Y83 is the residue to notice first on this target: a tyrosine on a helix, offering a broad aromatic ring to pack against and a hydroxyl that can hydrogen-bond. The target is a reverse transcriptase RNase H-like domain-containing protein from the Closterium peracerosum-strigosum-littorale complex. Around Y83 the surface changes character quickly. On one side is a loop with L16, P17, D18 and P19, mostly greasy but with one acid. On the other, the same helix runs back through C82, M79, K78, I75 and L71, and beyond it lie the basic residues R110 and R113 beside W114.

Target sequence: MEQLKEALTSAPVLILPDPERDYVIEADASDQAVGAVLMQDQGNGLQPIAYLSKKLHGAELNYPIHDKEALAIIIAFKMWSCYLKGRKTTVYTDHCSLKYLKTQPSLSRRQVRWIDFLETHFHYNIVYKPGHKNKTDALSRPAHL

The binder is a small protein of two helices joined by a loop rich in aspartate.

Starting design: QFSEDQLRVLQQFRYATQRFAEAFWKALENGDDDDDDLFDDELFEAAFEHRKAYKAYKAAIRAARQ

Computed backbone of the complex, before any changes:
């Protein structure tokens, strides 16, 4: 109970989206889960607007890591689509997931649907973010605060 | 900086956002992750209400910046 109270009182403050600014998403995957954070820089550096996480189930547990990260990105664009349509979104990843998929000579039906969904509805680019250059506080808020 | 009406719109936007996120996560937990149709009636309604609230929110922000 006391640990829960401390976690709730130290939770990060989320900002509201600014419809006149572009967005940033950072997507992560582990063996067991995928996650993403939606952010904007509204004048004071990147700040979080929203988070998502999803525990992996079934066949997803056996996806290659780059497919797990691609799944995180797809879920993020579905969940936040009303913010992202009409704006440019920069997506940071550690695994070059969607960049790799666009260059592959053979894609699964699922991967084709993922790429088609993004390319048809959104303006985005994927940026590979090396681990030692990844310096966003948005993903570390509850543990640090 | 925000009027009472604008604050009400912001509050409704926060509420609709939370409800949509809850419905979305429920659909992800219960549905097939094969990217087939995720939208049941509850998620579809929550998504519609969220989009509507966001449109009002955008209008309020633009009005406040004139």
């Amino acid at each position: 109970m006391e640990q829960l109270k401390e976690a709730l009182t130290s939770a990060p403050v989320l900002i509201l989206p600014d419809p006149e600014r572009d967005y940033v998403i950072e997507a992560d995957a582990s063996d067991q889960a995928v996650g993403a954070v939606l952010m904007q820089d509204q004048g004071n550096g990147l700040q979080p607007i929203a988070y998502l996480s999803k525990k992996l189930h079934g066949a997803e547990l056996n996806y290659p890591i780059h497919d797990k990260e691609a799944l995180a990105i797809i879920i993020a664009f579905k969940m936040w689509s009303c913010y992202l349509k009409g704006r440019k979104t920069t997506v940071y990843t550690d695994h070059c997931s969607l960049k790799y998929l666009k260059t592959q000579p053979s894609l699964s039906r699922r991967q084709v649907r993922w790429i088609d969904f993004l390319e048809t509805h959104f303006h985005y680019n994927i940026v590979y973010k090396p681990g030692h250059k990844n310096k966003t506080d948005a993903l570390s808020r509850p543990a640090h605060l | 900086q925000f009027s009472e009406d604008q604050l009400r719109v912001l509050q409704q936007f926060r509420y609709a956002t939370q409800r949509f996120a809850e419905a979305f996560w429920k659909a992800l937990e219960n549905g097939d992750d094969d990217d087939d149709d995720l939208f049941d009636d509850e998620l579809f309604e929550a998504a519609f209400e969220h989009r509507k609230a966001y449109k009002a929110y955008k209008a309020a922000i633009r009005a406040a910046r004139q």

In this design, helix 1 of the binder lays F13 on the target's L16, P17 and Y83, F20 on M79, F24 on I75, K78 and M79, and L28 on K54 and I75. Helix 2 brings H50 and Y54 to Y83, Y57 to the proline loop, and R65 to D18. The binder's loop carries its acids toward the target's basic patch. The structures and the outcomes below are all computed, and none has been measured. Each step is compared with the parent sequence, the best design so far, which changes only when an edit is carried forward.

The first step is L to P at position 38, in the binder's loop. L38 makes no lasting contact with the target. L to P at position 38: no change in predicted binding, and the parent sequence stays as it is. P38 also finds no partner on the target. D33 of the binder loses its contact with the target's E60, which costs nothing visible in the prediction. The likely reason for the flat result is simply that position 38 lies away from the interface.

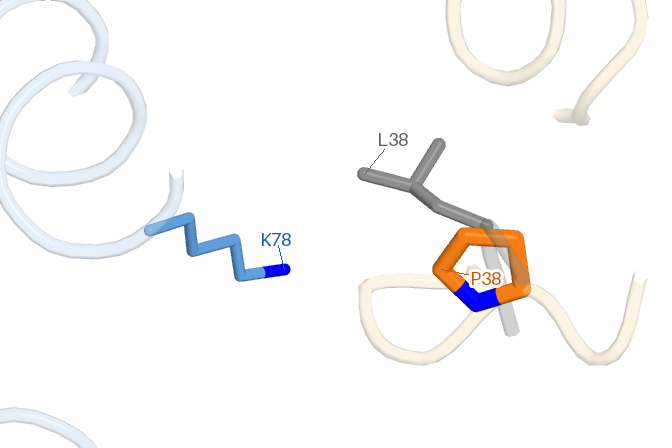
L to P at position 38, with the old side chain in gray, the new one in orange and the target's K78 in blue. In every panel, a dashed line is a polar contact in that particular model; a bond that most other predictions lack is treated as absent in the text.

The next step makes two edits, L to K at position 28 on helix 1 and R to Y at position 65 on helix 2. L28 packs against the target's K54 and I75, while R65 forms a salt bridge with D18. Relative to the parent sequence, the pair is predicted to make a poorer binder of the target, and it is set aside. K28 still rests on K54 but loses I75 and comes near K78, a residue of the same charge. Y65 only grazes D18, and the salt bridge is gone. Both edits give something up, so the loss can't be assigned to either one; a plausible contribution is the repulsion between K28 and K78.

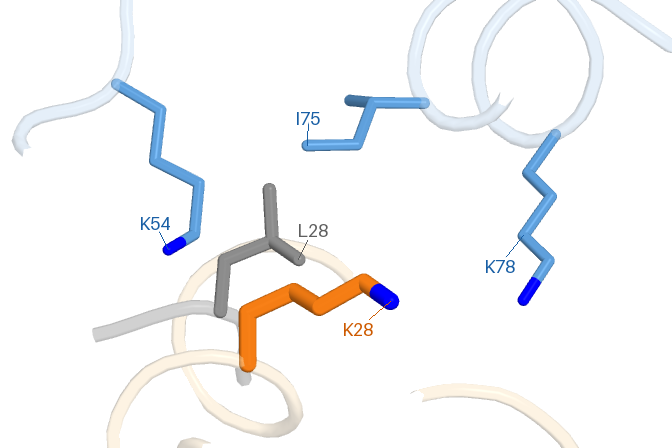
L to K at position 28, near the target's K54, I75 and K78.

Now come Q to G at position 1, in the loop at the start of the chain, and F to Y at position 13 on helix 1. Q1 has no stable contact with the target. F13 sits on L16, P17 and Y83. The verdict on this pair is strongly reduced predicted binding, and the parent sequence is kept. The model no longer settles on a reliable placement for the binder, so there are no new contacts to interpret. Position 13 is the likelier source of the trouble, since Q1 touches nothing, but the two edits are not separated here.

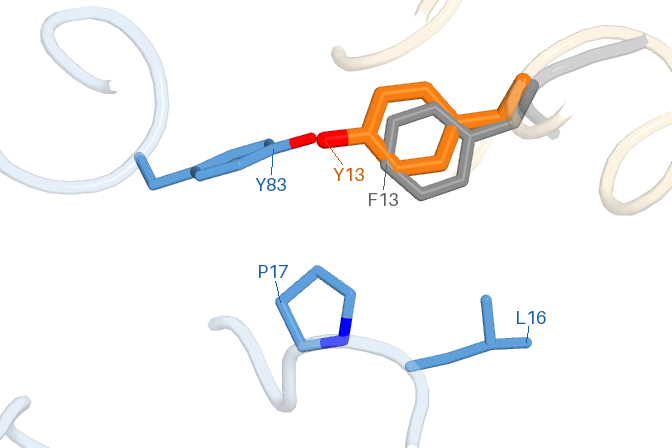
F to Y at position 13, the variant laid onto the earlier design's pose, with the target's L16, P17 and Y83.

A single edit follows: W to E at position 25 on helix 1. W25 packs against the target's L52 and M79. In summary, for W to E at position 25 and predicted binding to the target, the direction is upward, and the edit is carried forward into the parent sequence. E25 makes no lasting contact, and D33 again loses its touch on E60. The contacts don't explain the gain, because the model shows packing lost and nothing gained. One can infer only that the large tryptophan was not earning its place here.

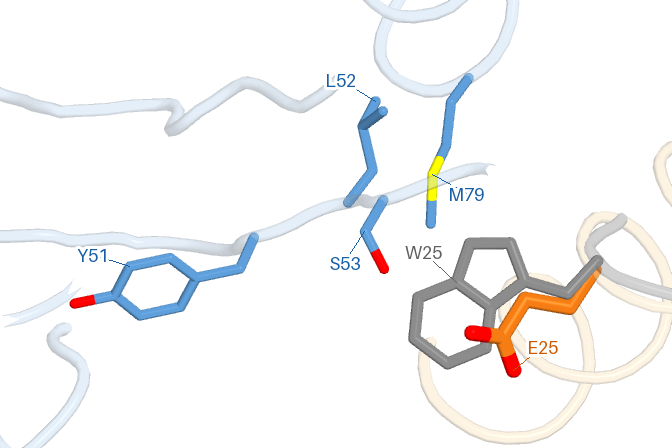
W to E at position 25, with the target's Y51, L52, S53 and M79.

With E25 in place, the next step edits the loop twice: D to L at position 32 and D to G at position 36. D32 only brushes the target's E60, and D36 has no stable partner. D to L at position 32 with D to G at position 36: no real change in predicted binding, so neither is kept. L32 now packs on L71 and I75, the backbone of G36 hydrogen-bonds to K78, and the binder's D37 forms a salt bridge with K78. These contacts look favorable, yet the prediction does not reward them. A flexible glycine may offset part of what they bring, though the contacts alone can't show it.

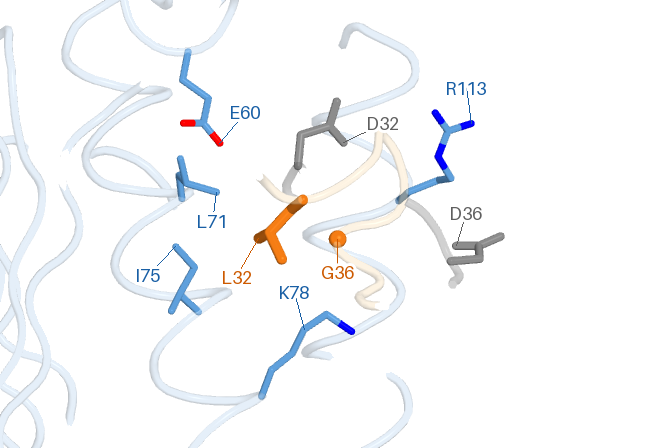
D to L at position 32 and D to G at position 36, with the target's E60, L71, I75, K78 and R113.

On helix 2, the edit is R to A at position 51. R51 packs against the target's C82. Relative to the parent sequence, this edit is predicted to give an equivalent binder of the target, and it is not carried forward. A51 is much shorter and scarcely reaches C82, but the binder's H50 now packs there as well. That neighboring contact may make up for the arginine's.

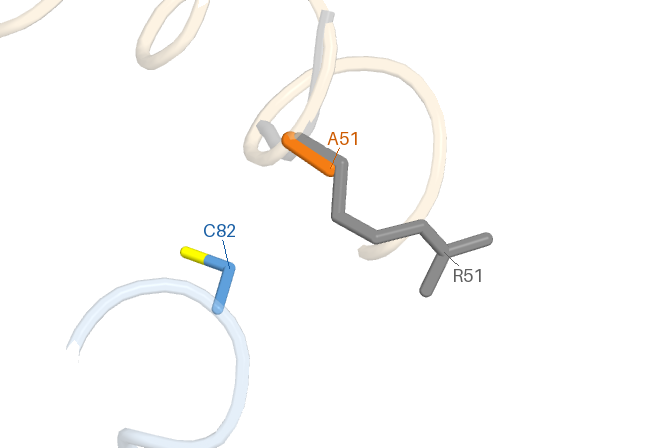
R to A at position 51, with the target's C82.

Back on helix 1, the edit is F to L at position 24. F24 spreads over the target's I75, K78 and M79. The verdict on F to L at position 24 is a large predicted reduction in binding, and the parent sequence stands. L24 keeps only M79. The binder's A21 picks up a contact with M79, but Y54 loses its hydrogen bond to the target's Y23. Leucine is greasy too, so greasiness alone seems not to be enough; the likely shortfall is the size and flat ring of phenylalanine.

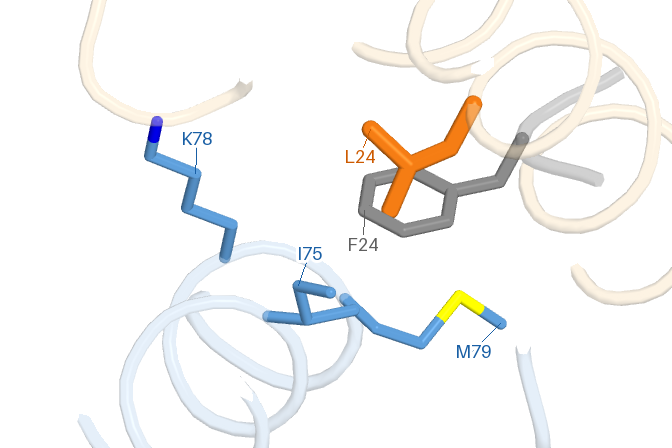
F to L at position 24, with the target's I75, K78 and M79.

Two edits come next, F to S at position 13 and D to Q at position 34. F13 still covers L16, P17 and Y83. D34, in the loop, packs on the target's R110 and forms a salt bridge with it. In summary, for this pair and predicted binding, the direction is downward, and steeply, so the parent sequence is unchanged. The binder has no dependable placement in the model. Serine is small and polar, a poor replacement for a ring on a greasy surface, but Q34 also gives up a charge, and this step alone can't divide the blame.

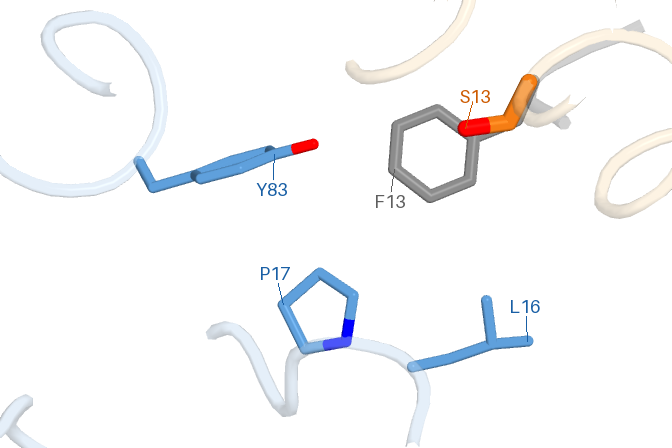
F to S at position 13, the variant laid onto the earlier design's pose, with the target's L16, P17 and Y83.

The following edit is F to V at position 13, on its own. The old contacts are the same three: L16, P17 and Y83. F to V at position 13: a much worse binder by prediction, and the edit is dropped. Again the model finds no trustworthy placement. Because nothing else changes, this loss does belong to position 13. Valine is greasy but small and has no ring, so it probably can't fill the space that phenylalanine covers.

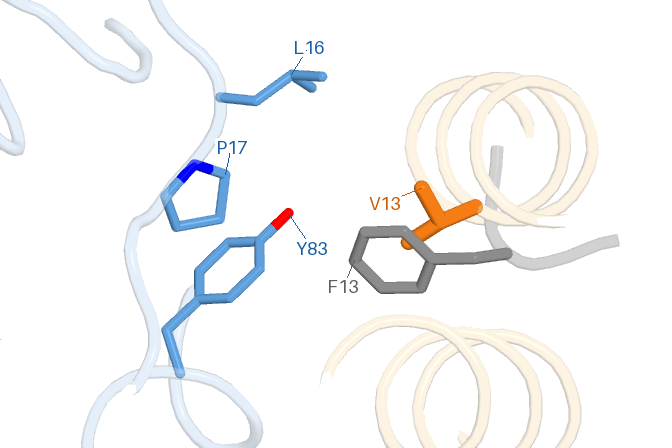
F to V at position 13, with the target's L16, P17 and Y83.

One turn further along helix 1, the edit is T to V at position 17. T17 makes only a faint contact with the target's Y83. Relative to the parent sequence, the edit is predicted to make an equivalent binder of the target, and the parent stays. V17 touches Y83 just as faintly. The two side chains are close in size, which fits the flat result.

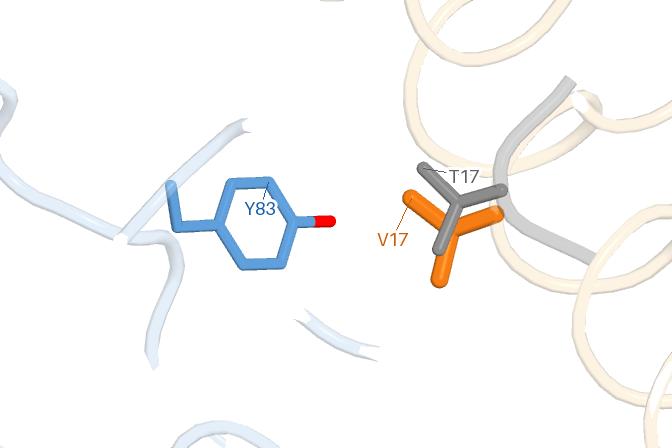
T to V at position 17, with the target's Y83.

Next is K to R at position 26, also on helix 1. K26 has no lasting contact with the target. The verdict on K to R at position 26 is unchanged predicted binding, and it is not carried forward. R26 has no partner either. The edit keeps the positive charge and sits away from the contacts, so little would be expected to change.

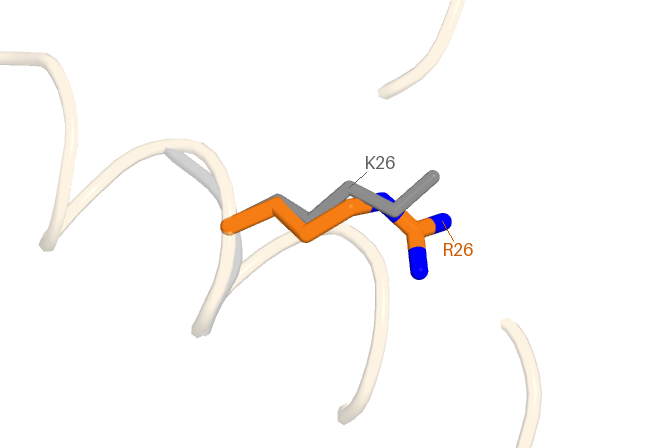
K to R at position 26, where no target residue is close enough to be drawn.

This step pairs F to W at position 13 with Y to E at position 57 on helix 2. F13 holds L16, P17 and Y83. Y57 packs on L16 and P17 from the other helix, and its side chain hydrogen-bonds to the backbone of P17. In summary, for the pair and predicted binding to the target, the direction is downward by a large margin, and the parent sequence is kept. No reliable placement remains in the model. Glutamate brings a charge to a greasy loop and loses the ring, a likely cost, but W13 changes at the same time and its own effect stays unknown.

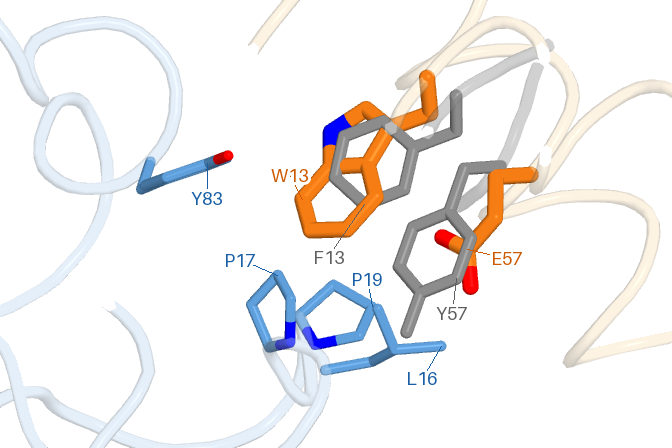
F to W at position 13 and Y to E at position 57, the variant laid onto the earlier design's pose, with the target's L16, P17, P19 and Y83.

The next pair is F to Y at position 13 and F to L at position 24. The old residues touch L16, P17 and Y83 in the first case, and I75, K78 and M79 in the second. F to Y at position 13 with F to L at position 24: a far worse binder by prediction, and both are dropped. Here Y13 does find its place, packing on L16 and P17 and hydrogen-bonding to Y83. L24 keeps only M79, the whole binder shifts, and Y57 loses L16. Since F to L at position 24 is predicted to be very costly alone, it may account for much of this result; what Y13 contributes remains open.

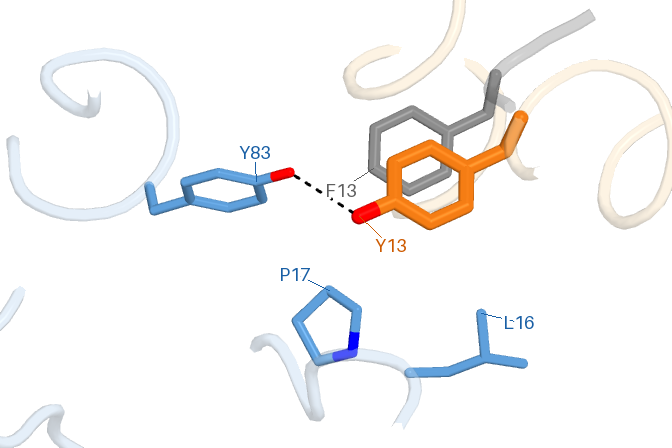
F to Y at position 13, with the target's L16, P17 and Y83.

Then come F to M at position 13 and R to E at position 14, neighbors on helix 1. F13 has its usual three partners, and R14 packs against L16. Relative to the parent sequence, the pair is predicted to make a poorer binder of the target, and it is not kept. M13 holds Y83 but lets go of L16 and P17, and E14 touches nothing lasting. Between them the edits leave L16 without its helix 1 contacts, which probably matters, though the share of each is not resolved.

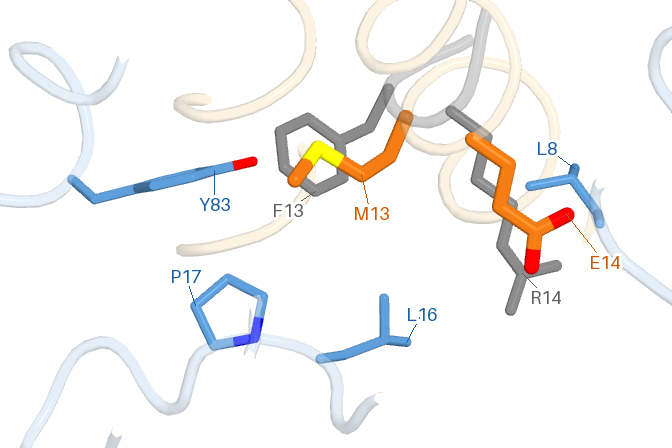
F to M at position 13 and R to E at position 14, with the target's L8, L16, P17 and Y83.

In the loop, the edit is D to E at position 34. D34 packs on the target's R110 and forms a salt bridge with it. The verdict on D to E at position 34 is unchanged predicted binding, so the parent sequence stays. E34 keeps the charge on a slightly longer side chain, yet makes no stable contact. The salt bridge to R110 therefore seems to add little.

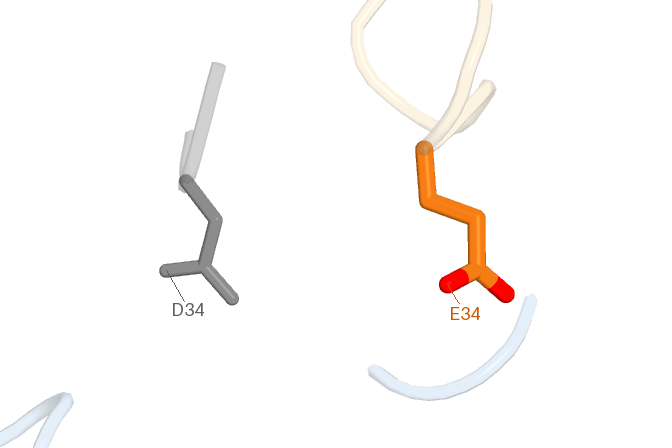
D to E at position 34, the old binder laid onto the new pose, where no target residue is close enough to be drawn.

Another pair follows: D to K at position 34 and Y to W at position 54 on helix 2. D34 has the salt bridge to R110 just described. Y54 hydrogen-bonds to the target's Y23 and packs on C82 and Y83. In summary, for this pair and predicted binding to the target, there is no clear direction, and neither edit is carried forward. K34 has no lasting partner. W54 gives up Y23 but keeps C82 and Y83, adds P17 and P19, and its side chain hydrogen-bonds to the backbone of C82. The larger ring may offset what is lost, but the pair is judged only as a whole.

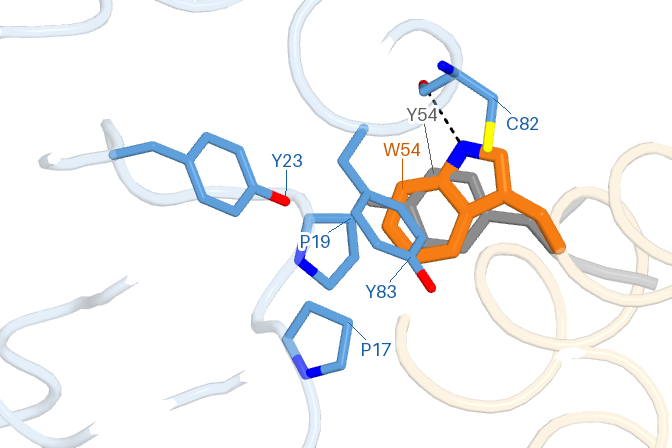
Y to W at position 54, with the target's P17, P19, Y23, C82 and Y83.

This step combines D to K at position 33, in the loop, with R to E at position 62 on helix 2. D33 only skims the target's K78, while R62 forms a salt bridge with E20. D to K at position 33 with R to E at position 62: a better binder by prediction, and both are carried forward into the parent sequence. Neither K33 nor E62 makes a lasting contact, and I61 loses P19. The gains appear at D35 of the binder, which packs on L71, hydrogen-bonds to W114, and hydrogen-bonds to K78 through its backbone. A resettled loop may explain the improvement, but the contacts don't show which edit is responsible.

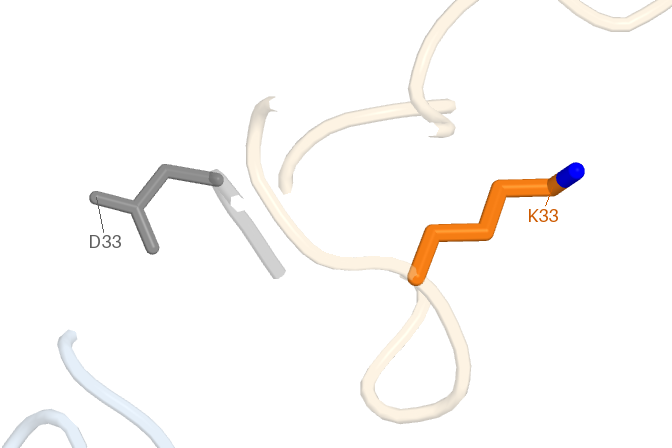
D to K at position 33, the old binder laid onto the new pose, where no target residue is close enough to be drawn.

With those edits in place, the step is D to L at position 32 and H to M at position 50. D32 has no stable partner on the target. H50, on helix 2, packs on Y83 and hydrogen-bonds to it. Relative to the parent sequence, the pair is predicted to make a much poorer binder of the target, and it is set aside. The model gives no dependable placement. Methionine can't replace the histidine's hydrogen bond in kind, which makes position 50 a reasonable suspect, especially as L32 is tolerated in an earlier pairing. Still, the two are not tested apart here.

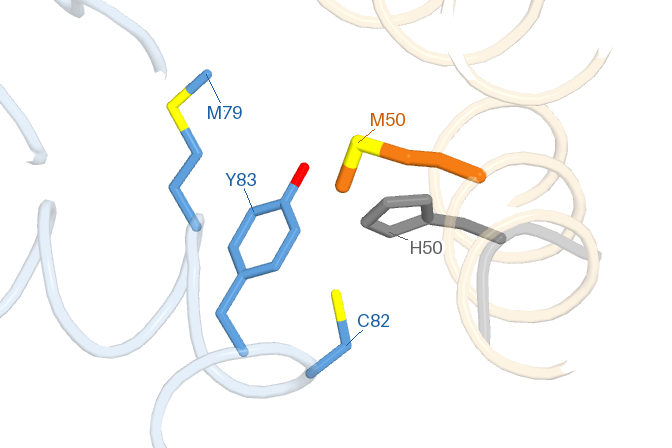
H to M at position 50, with the target's M79, C82 and Y83.

The best design overall is therefore the starting sequence with three edits: W to E at position 25, D to K at position 33 and R to E at position 62. It is predicted to bind better than the start, and its modelled interface is well defined.

Final design: QFSEDQLRVLQQFRYATQRFAEAFEKALENGDKDDDDLFDDELFEAAFEHRKAYKAYKAAIEAARQ

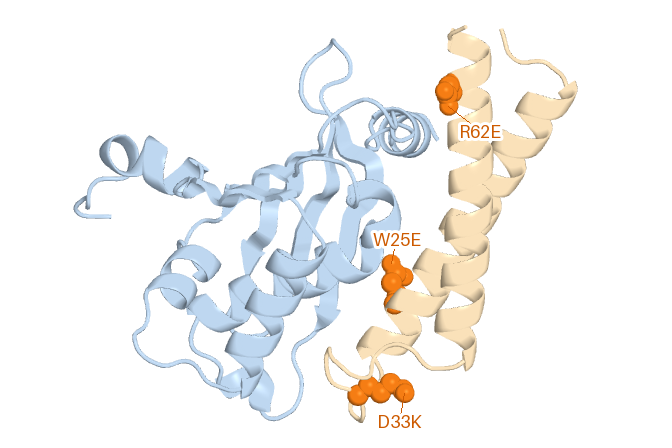
The whole final complex, with the target in pale blue, the binder in pale orange, and the side chains that differ from the start as orange spheres.

What the predictions favor on this target is a greasy, aromatic core with polar contacts around it. Position 13 wants phenylalanine, to cover L16, P17 and Y83: valine alone is predicted to be very costly, and serine, methionine, tyrosine and tryptophan all appear in losing combinations, though never alone. Position 24 also wants phenylalanine, over I75, K78 and M79, since leucine alone brings a large predicted loss.

On helix 2, position 57 suits a tyrosine that can pack on the proline loop and hydrogen-bond to it, and position 50 suits a histidine facing Y83; both rest on paired edits, so they are held with some doubt. Position 54 appears to accept either tyrosine or tryptophan. Leucine at 28 and arginine at 65, opposite D18, look worth keeping, but they too were only tested together.

In the loop, acids near K78, R113 and W114 fit the target's basic patch, and D35 and D36 fill that role in the final design. No single salt bridge should be overvalued: the one from D34 to R110 can go without a predicted penalty, and the one from R62 to E20 is absent from the best design. Position 25 favors glutamate over tryptophan, a reminder that more contact is not always better. Positions 17, 26, 38 and 51 tolerate the edits tried.

The things to avoid are small side chains at 13, a leucine at 24 and, more tentatively, a positive charge at 28 near K78 or a negative one at 57 against the proline loop.